The target was a short chain dehydrogenase from Sphingobacteriaceae, possibly a single domain of it.

Target sequence: MNLKNKTILITGGASGIGLEAAKQFLTLGNKVIITGRNLLKLEEAKKAYPELTIIQSDAANPQDAIALFQKVEYLGRIDILYNNVGVMSGPLNLGVASAKHFEAAENEININYLGVIQLNNLFIEMLNV

Starting minibinder: VRAIVTNYGKHIRVIIYDPEDGEIVDERVVEVDDDDDDDDDFEESILKLLSKLIDVLDSIFSN

Structure prediction before any mutation:
């Protein structure tokens, strides 16, 4: 197995498929950092898997992506960035014009799409030579 | 090499890039193929998807 002794950052890793991925990466002998906006869920995950490193970060906030990058850089290099911030379903209610529907769709896009793109760009631009 | 993994639910996209120049050198997509049984456990589908992802990541770091 070559997938060991790597450092893996998982966004949205406090529950669901992200937490299951974190568990499997730890079992393989990797260092795993999980992030999410809900500190209580992160703390519950760390309680279940004490080897996890947890960092609170809101994927909808671009400044949180920068702060996360700085914290991860301090902890060491990242080999794998795993984005698990939810399902991209997009706005599907095209027949109803509502400020609440657009705002909800905008927020979902910000979290699930633009937030992921911002993190990916930061990590591609981080050259650990 | 490094990998950026994006989980879209039913499929996972893996971008492999060279950290020295940031150039993308490969891209893989992982998904669960045919499901002969619609009522398969959701957790089993997740585990199958993750197993395929781990195989891809293992092959990427085989050098």
């Amino acid at each position: 197995m070559n997938l060991k002794n790597k450092t893996i950052l998982i966004t949205g890793g406090a529950s669901g498929i992200g937490l299951e991925a974190a568990k499997q990466f730890l079992t393989l002998g990797n260092k795993v950092i999980i992030t999410g906006r809900n500190l209580l869920k992160l703390e519950e995950a760390k309680k279940a898997y004490p080897e996890l490193t947890i960092i609170q970060s809101d994927a909808a906030n671009p400044q949180d992506a920068i702060a996360l990058f700085q914290k991860v850089e301090y902890l060491g290099r990242i080999d794998i960035l795993y984005n698990n911030v939810g399902v991209m379903s997009g706005p599907l209610n095209l027949g109803v014009a509502s400020a609440k529907h657009f705002e909800a769709a905008e927020n979902e896009i910000n979290i699930n799409y633009l937030g992921v793109i911002q993190l990916n760009n930061l990590f591609i631009e981080m050259l650990n030579v | 090499v490094r990998a950026i993994v994006t989980n879209y639910g039913k499929h996972i996209r893996v971008i492999i890039y060279d950290p020295e120049d940031g150039e993308i050198v490969d891209e893989r997509v992982v998904e669960v193929d045919d499901d002969d049984d619609d009522d398969d456990d959701f957790e089993e589908s997740i585990l199958k998807l993750l197993s395929k992802l781990i195989d891809v990541l293992d092959s990427i770091f085989s050098n």

All structures and binding effects described here were computed, not measured.

## Round 1

N7->Q/F61->L changed two binder contacts. N7, on the first strand, had hydrogen-bonded to target Y82 and N84, while F61, on the second helix, lay against target L3, K6 and I80. The resulting interface was predicted to be more stable, and this design became the template.

Q7 kept the Y82 bond and gave up N84, but reached target I17 and added a backbone hydrogen bond with V85. L61 lost I80. Longer strand pairing plausibly explained the gain, though the substitutions were not separated.

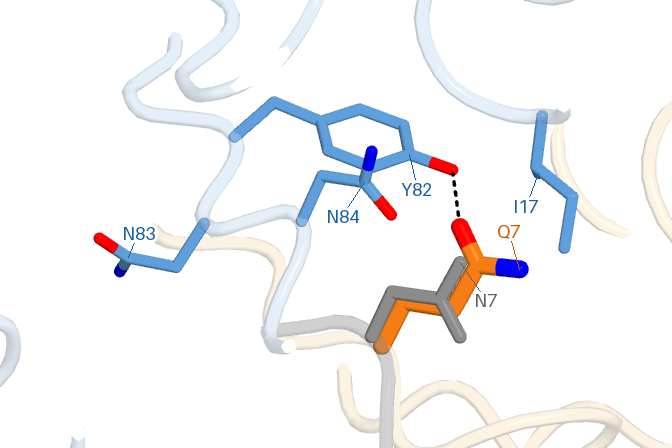
N7->Q beside target I17, Y82, N83 and N84, with the old side chain gray, the new one orange and the target blue. Dashes in these pictures mark polar contacts in a single prediction; the discussion ignores those that don't recur across predictions.

## Round 2

L50->S/S51->A/D58->A altered the binder's second helix. L50 had rested on target E20, A21 and Q24, S51 had no stable contact, and D58 hydrogen-bonded to the backbone of target N2 and L3. The set was a large predicted loss for binding and was dropped.

S50 reached only A21, A51 grazed Q24, and A58 touched target L3 without hydrogen bonds. Shrinking two anchors probably cost both buried surface and polar bonding.

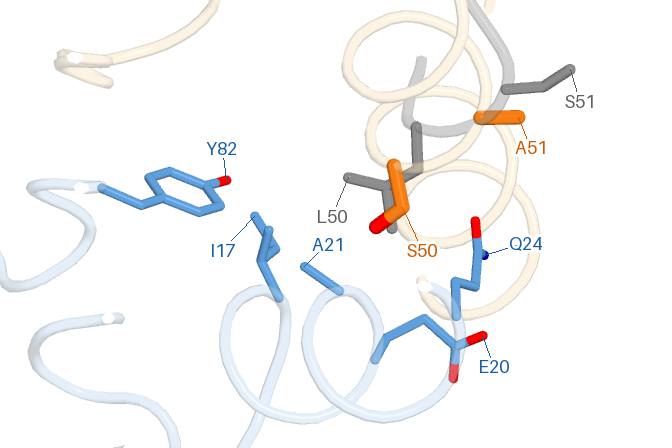
L50->S/S51->A near target I17, E20, A21, Q24 and Y82.

## Round 3

A3->P/Q7->N/S62->A came next. Binder A3 had paired with the backbone of target D79 and L81, Q7 with that of N83 and V85, and S62 skimmed N2. In terms of modelled binding, this was a step backward from the template, which was kept.

P3 touched target I80 but lost the D79 bond, consistent with proline's missing amide hydrogen. N7 regained N84 at the expense of I17 and V85, and A62 still skimmed N2. Strand pairing had shortened at both ends, a likely cause.

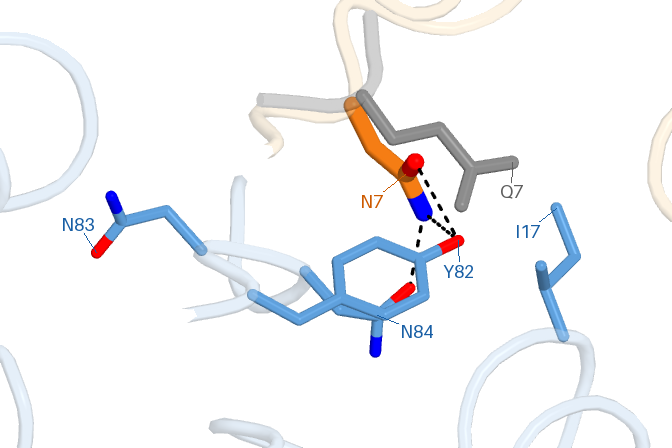
Q7->N with target I17, Y82, N83 and N84.

## Round 4

In R2->S/A3->E/G22->I/D58->T, binder R2 had brushed target D79 and L127, and G22 had brushed N128. A3 paired with the target strand, and D58 bonded to the target's N-terminal backbone. Predicted affinity turned out much lower, and the set was discarded.

No reliable bound structure emerged, so the cause stayed unclear. Glutamate near target D79 may have been repelled, or losing aspartate 58 may have loosened the helix.

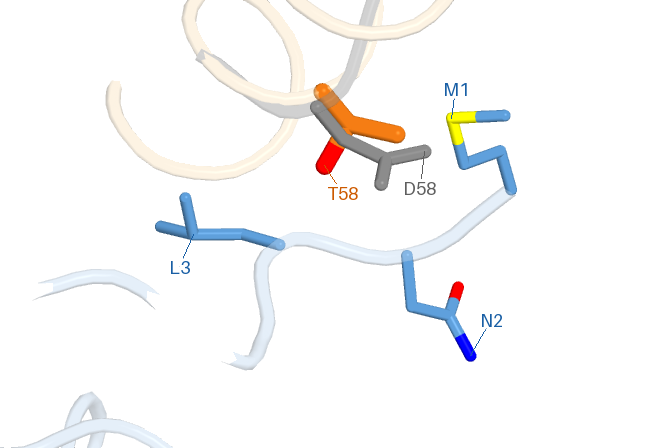
D58->T and target M1, N2 and L3.

## Round 5

D18->T/L50->R replaced a binder loop residue that grazed target N128 and the leucine covering target E20, A21 and Q24. The modelled interface was less stable afterwards, so the template stood.

T18 made no lasting contact. R50 touched the same three residues but formed no salt bridge with E20, and binder L47 and L57 lost their contacts with target E20 and I80. A long, charged side chain may have seated the helix less well.

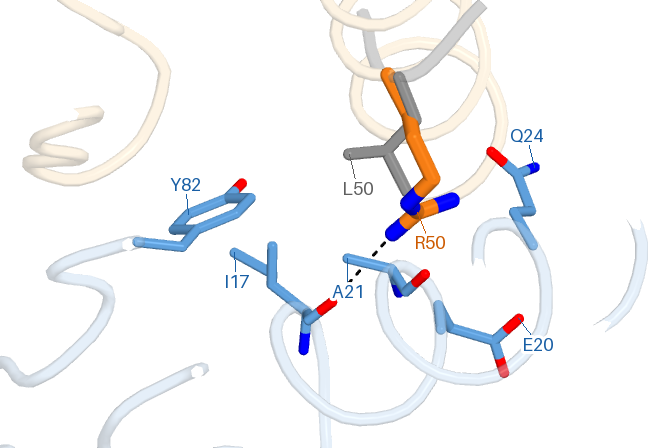
L50->R among target I17, E20, A21, Q24 and Y82.

## Round 6

R2->Y/Q7->S/S62->Q changed binder R2 and S62, both marginal contacts, and Q7, which engaged target I17, Y82, N83 and V85. The combination was a computed loss for binding and was not kept.

Y2 settled against target D79 and L127, and Q62 against N2. S7 still bonded to Y82 and N83 but, like asparagine, missed I17 and V85. Glutamine's extra reach seemed to matter more than the new peripheral contacts.

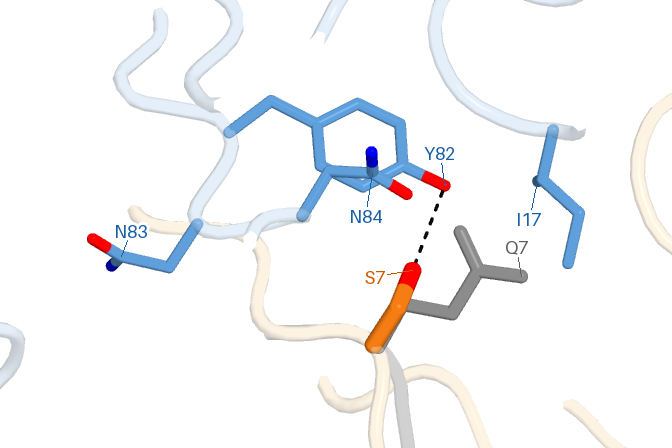
Q7->S alongside target I17, Y82, N83 and N84.

## Round 7

A3->L/L61->F enlarged binder A3, which had bound through its backbone, and L61, which touched target L3 and K6. For predicted binding, this was neither a gain nor a loss, and the template stayed.

Binder L3 kept its strand pairing, and both new side chains reached target I80. Binder L57 lost I80, however, so coverage may simply have been redistributed.

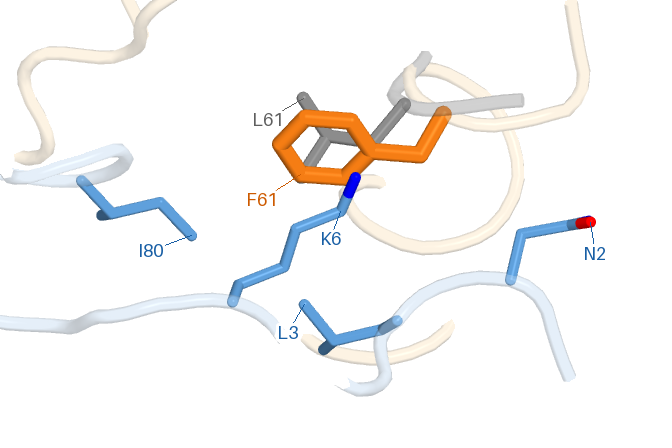
L61->F facing target N2, L3, K6 and I80.

## Round 8

R2->Q/S51->Y/D58->W/L61->Q involved binder R2 and S51, with little or no target contact, D58, bonded to the backbone of target N2 and L3, and L61, resting on L3 and K6. Computed affinity came out far lower, and the design was rejected.

Q2 gained a backbone bond with target D79, and Y51 grazed Q24. W58 covered target M1, N2 and L3 without hydrogen bonding, while Q61 only brushed N2. The helix end had lost both its polar and its hydrophobic anchor, which probably outweighed the additions.

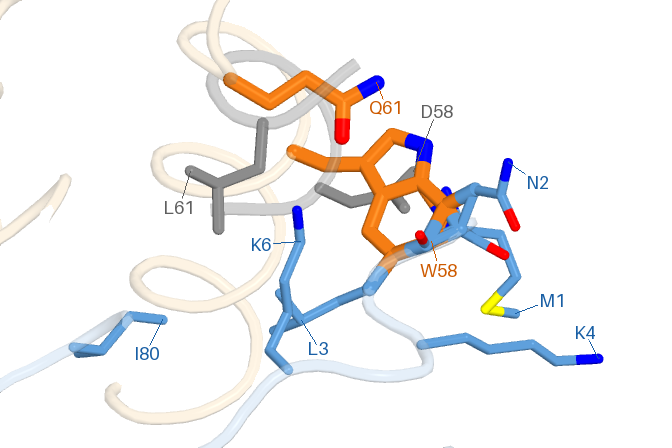
D58->W/L61->Q by target M1, N2, L3, K4, K6 and I80.

## Round 9

A3->L/Y8->I/P19->D changed the binder's strand-paired A3, its Y8, which had no persistent contact, and its P19, which skimmed target N128. The interface was predicted to be more stable, and this became the template.

Binder L3 covered target I80, I8 met V85, and D19 formed a salt bridge with R77. Binder R2 and I4 also gained target F123. Since A3->L had been part of a neutral pair in round 7, the V85 contact and the salt bridge were plausible contributors, though neither was isolated.

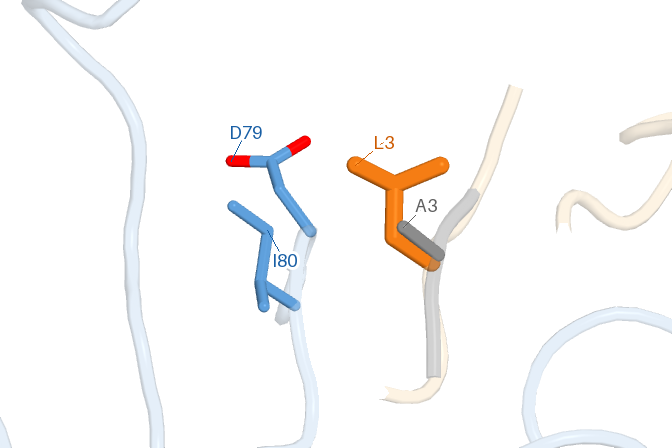
A3->L next to target D79 and I80.

## Round 10

D19->V/V30->I/L61->F replaced the binder's salt-bridge partner for target R77, a third-strand valine with no target contact, and the leucine on target N2, L3 and K6. This was a predicted loss for binding, and the template was unchanged.

V19 lay against target I124 and L127, I30 stayed out of contact, and F61 added I80. The salt bridge vanished, along with binder V1's bond to R77 and the F123 contacts. Hydrophobic contact apparently could not replace the charge pair.

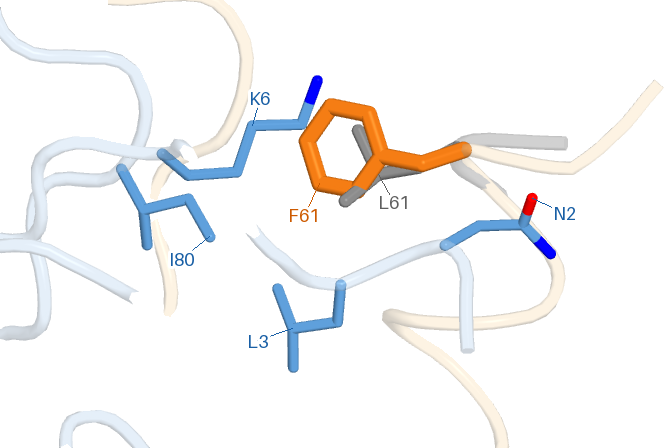
L61->F against target N2, L3, K6 and I80.

## Round 11

V5->W/Q7->M/G9->V/L53->Y centred on target Y82, which binder V5, Q7 and L53 all touched; G9 grazed target V85. In terms of predicted binding, it was a large step backward and was abandoned.

The complex could not be modelled with confidence. Two bulky aromatics may have crowded Y82, and methionine could not reproduce glutamine's side-chain hydrogen bond.

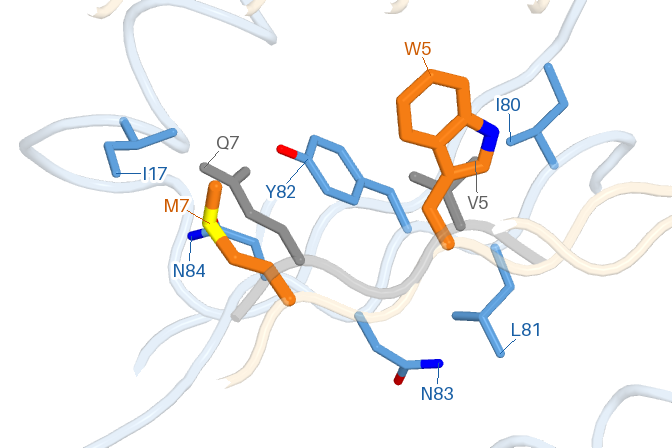
V5->W/Q7->M with target I17, I80, L81, Y82, N83 and N84.

## Round 12

I46->V/L61->F changed binder I46, which sat on target I17, and L61, on target N2, L3 and K6. Modelled affinity turned out essentially unchanged, so the template remained.

V46 held I17 and also touched target E20, while F61 added I80. Both sites seemed to tolerate either hydrophobic residue.

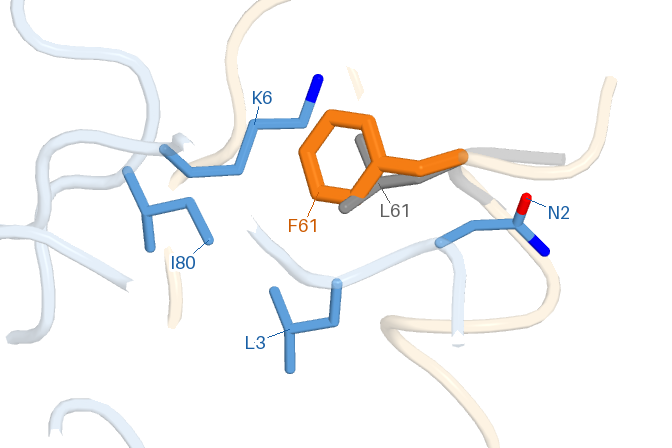
L61->F near target N2, L3, K6 and I80.

## Round 13

D40->M/I46->V/L61->F/S62->A repeated that pair and added binder D40, a loop residue without stable contacts, and S62, which brushed target N2. The computed interface was more stable, and all four substitutions entered the template.

V46 stayed on target I17, F61 reached I80, and binder D58 regained contacts with N2 and L3. Comparison with round 12 pointed to D40->M, S62->A or both, yet M40 made no steady contact and A62 still only brushed N2. The contacts did not explain the gain.

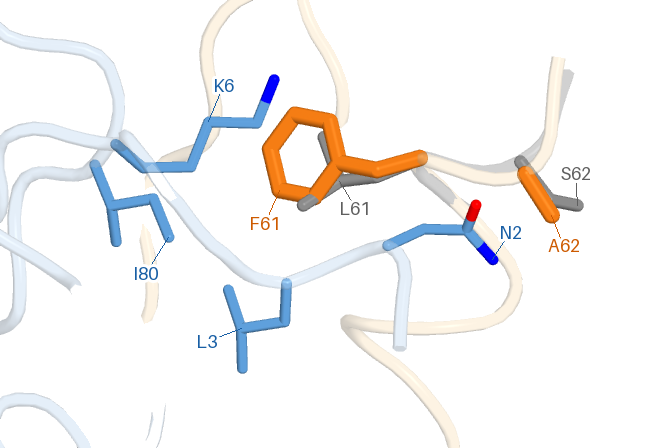
L61->F/S62->A beside target N2, L3, K6 and I80.

## Round 14

In D18->I/D19->E/L50->H/A62->L, binder D18 had been out of contact, D19 paired with target R77, L50 covered E20, A21 and Q24, and A62 skimmed N2. The set was a modelled loss for binding and was set aside.

I18 stayed clear of the target, E19 preserved the salt bridge, and L62 met N2. H50 traded Q24 for I17, and binder V1 and D58 each lost a hydrogen bond. A polar ring may have fitted the target helix less well than leucine.

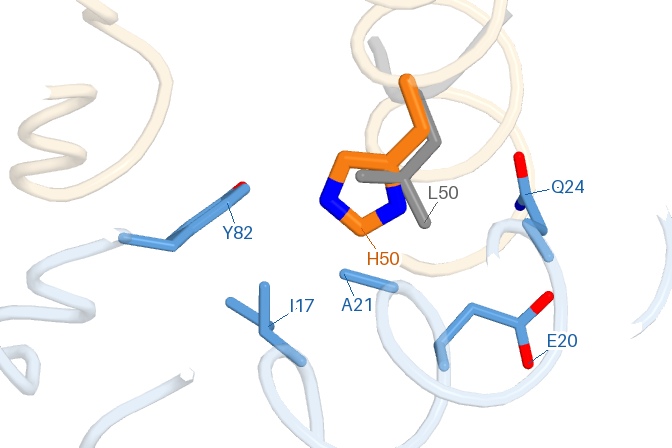
L50->H amid target I17, E20, A21, Q24 and Y82.

## Round 15

V25->I/D33->T/D34->E changed one third-strand and two loop residues of the binder, none in steady contact with the target. Predicted binding neither improved nor declined, and the template was retained.

The new residues also lay outside the interface, which likely explained the indifference.

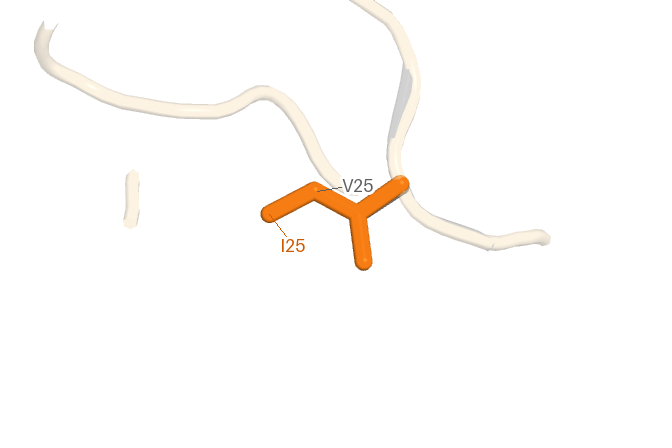
V25->I, with no target residue near enough to draw.

## Round 16

E20->D/L50->V/F61->L shortened binder E20, which grazed target N128, L50, on target E20, A21 and Q24, and F61, on target N2, L3, K6 and I80. Predicted affinity turned out lower, and the substitutions were not adopted.

D20 made no stable contact, V50 kept its three partners, and L61 lost I80. Binder Q7 and I8 also lost target V85, and F42 lost I17. Valine, smaller and less suited to helices, may have shifted the binder.

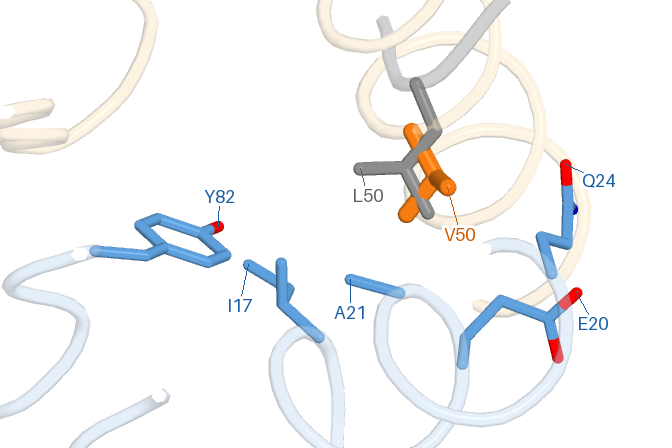
L50->V over target I17, E20, A21, Q24 and Y82.

## The best design

The round 13 template was best overall and was predicted to bind far better than the start. It carried A3->L/N7->Q/Y8->I/P19->D/D40->M/I46->V/S62->A, with F61 restored.

Final sequence: VRLIVTQIGKHIRVIIYDDEDGEIVDERVVEVDDDDDDDMDFEESVLKLLSKLIDVLDSIFAN

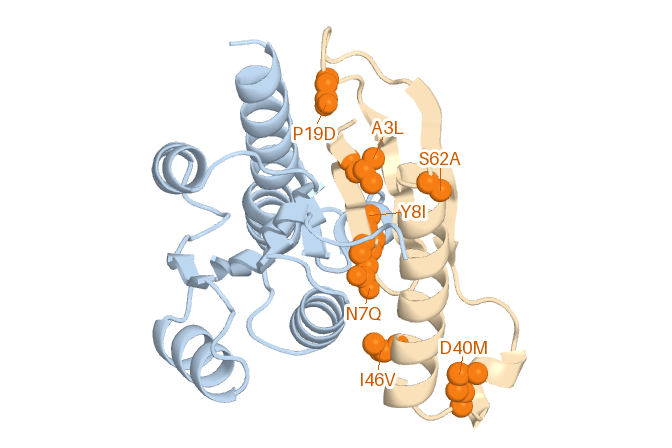
The final complex, with the target pale blue, the binder pale orange and side chains differing from the start as orange spheres.

## What the target wants

The predictions favored a binder strand paired with the target backbone from D79 to V85, with a compact valine at 5 and glutamine at 7 against target Y82. The best design also placed hydrophobic residues at 3, 4 and 8, covering target I80, the N120 to I124 helix face and V85, and an acidic residue at 19 opposite target R77.

On the binder helix, they favored leucine at 50 against target E20, A21 and Q24, and aspartate at 58 for the backbone of target N2 and L3. Every design replacing either ranked lower, though always with other substitutions. Isoleucine or valine served at 46, and leucine or phenylalanine at 61, with L53, I54 and L57 completing the hydrophobic face.

On the same combined evidence, the predictions argued against proline or glutamate at 3, shorter side chains at 7, bulky aromatics around target Y82, an uncharged residue in place of D19, and glutamine at 61.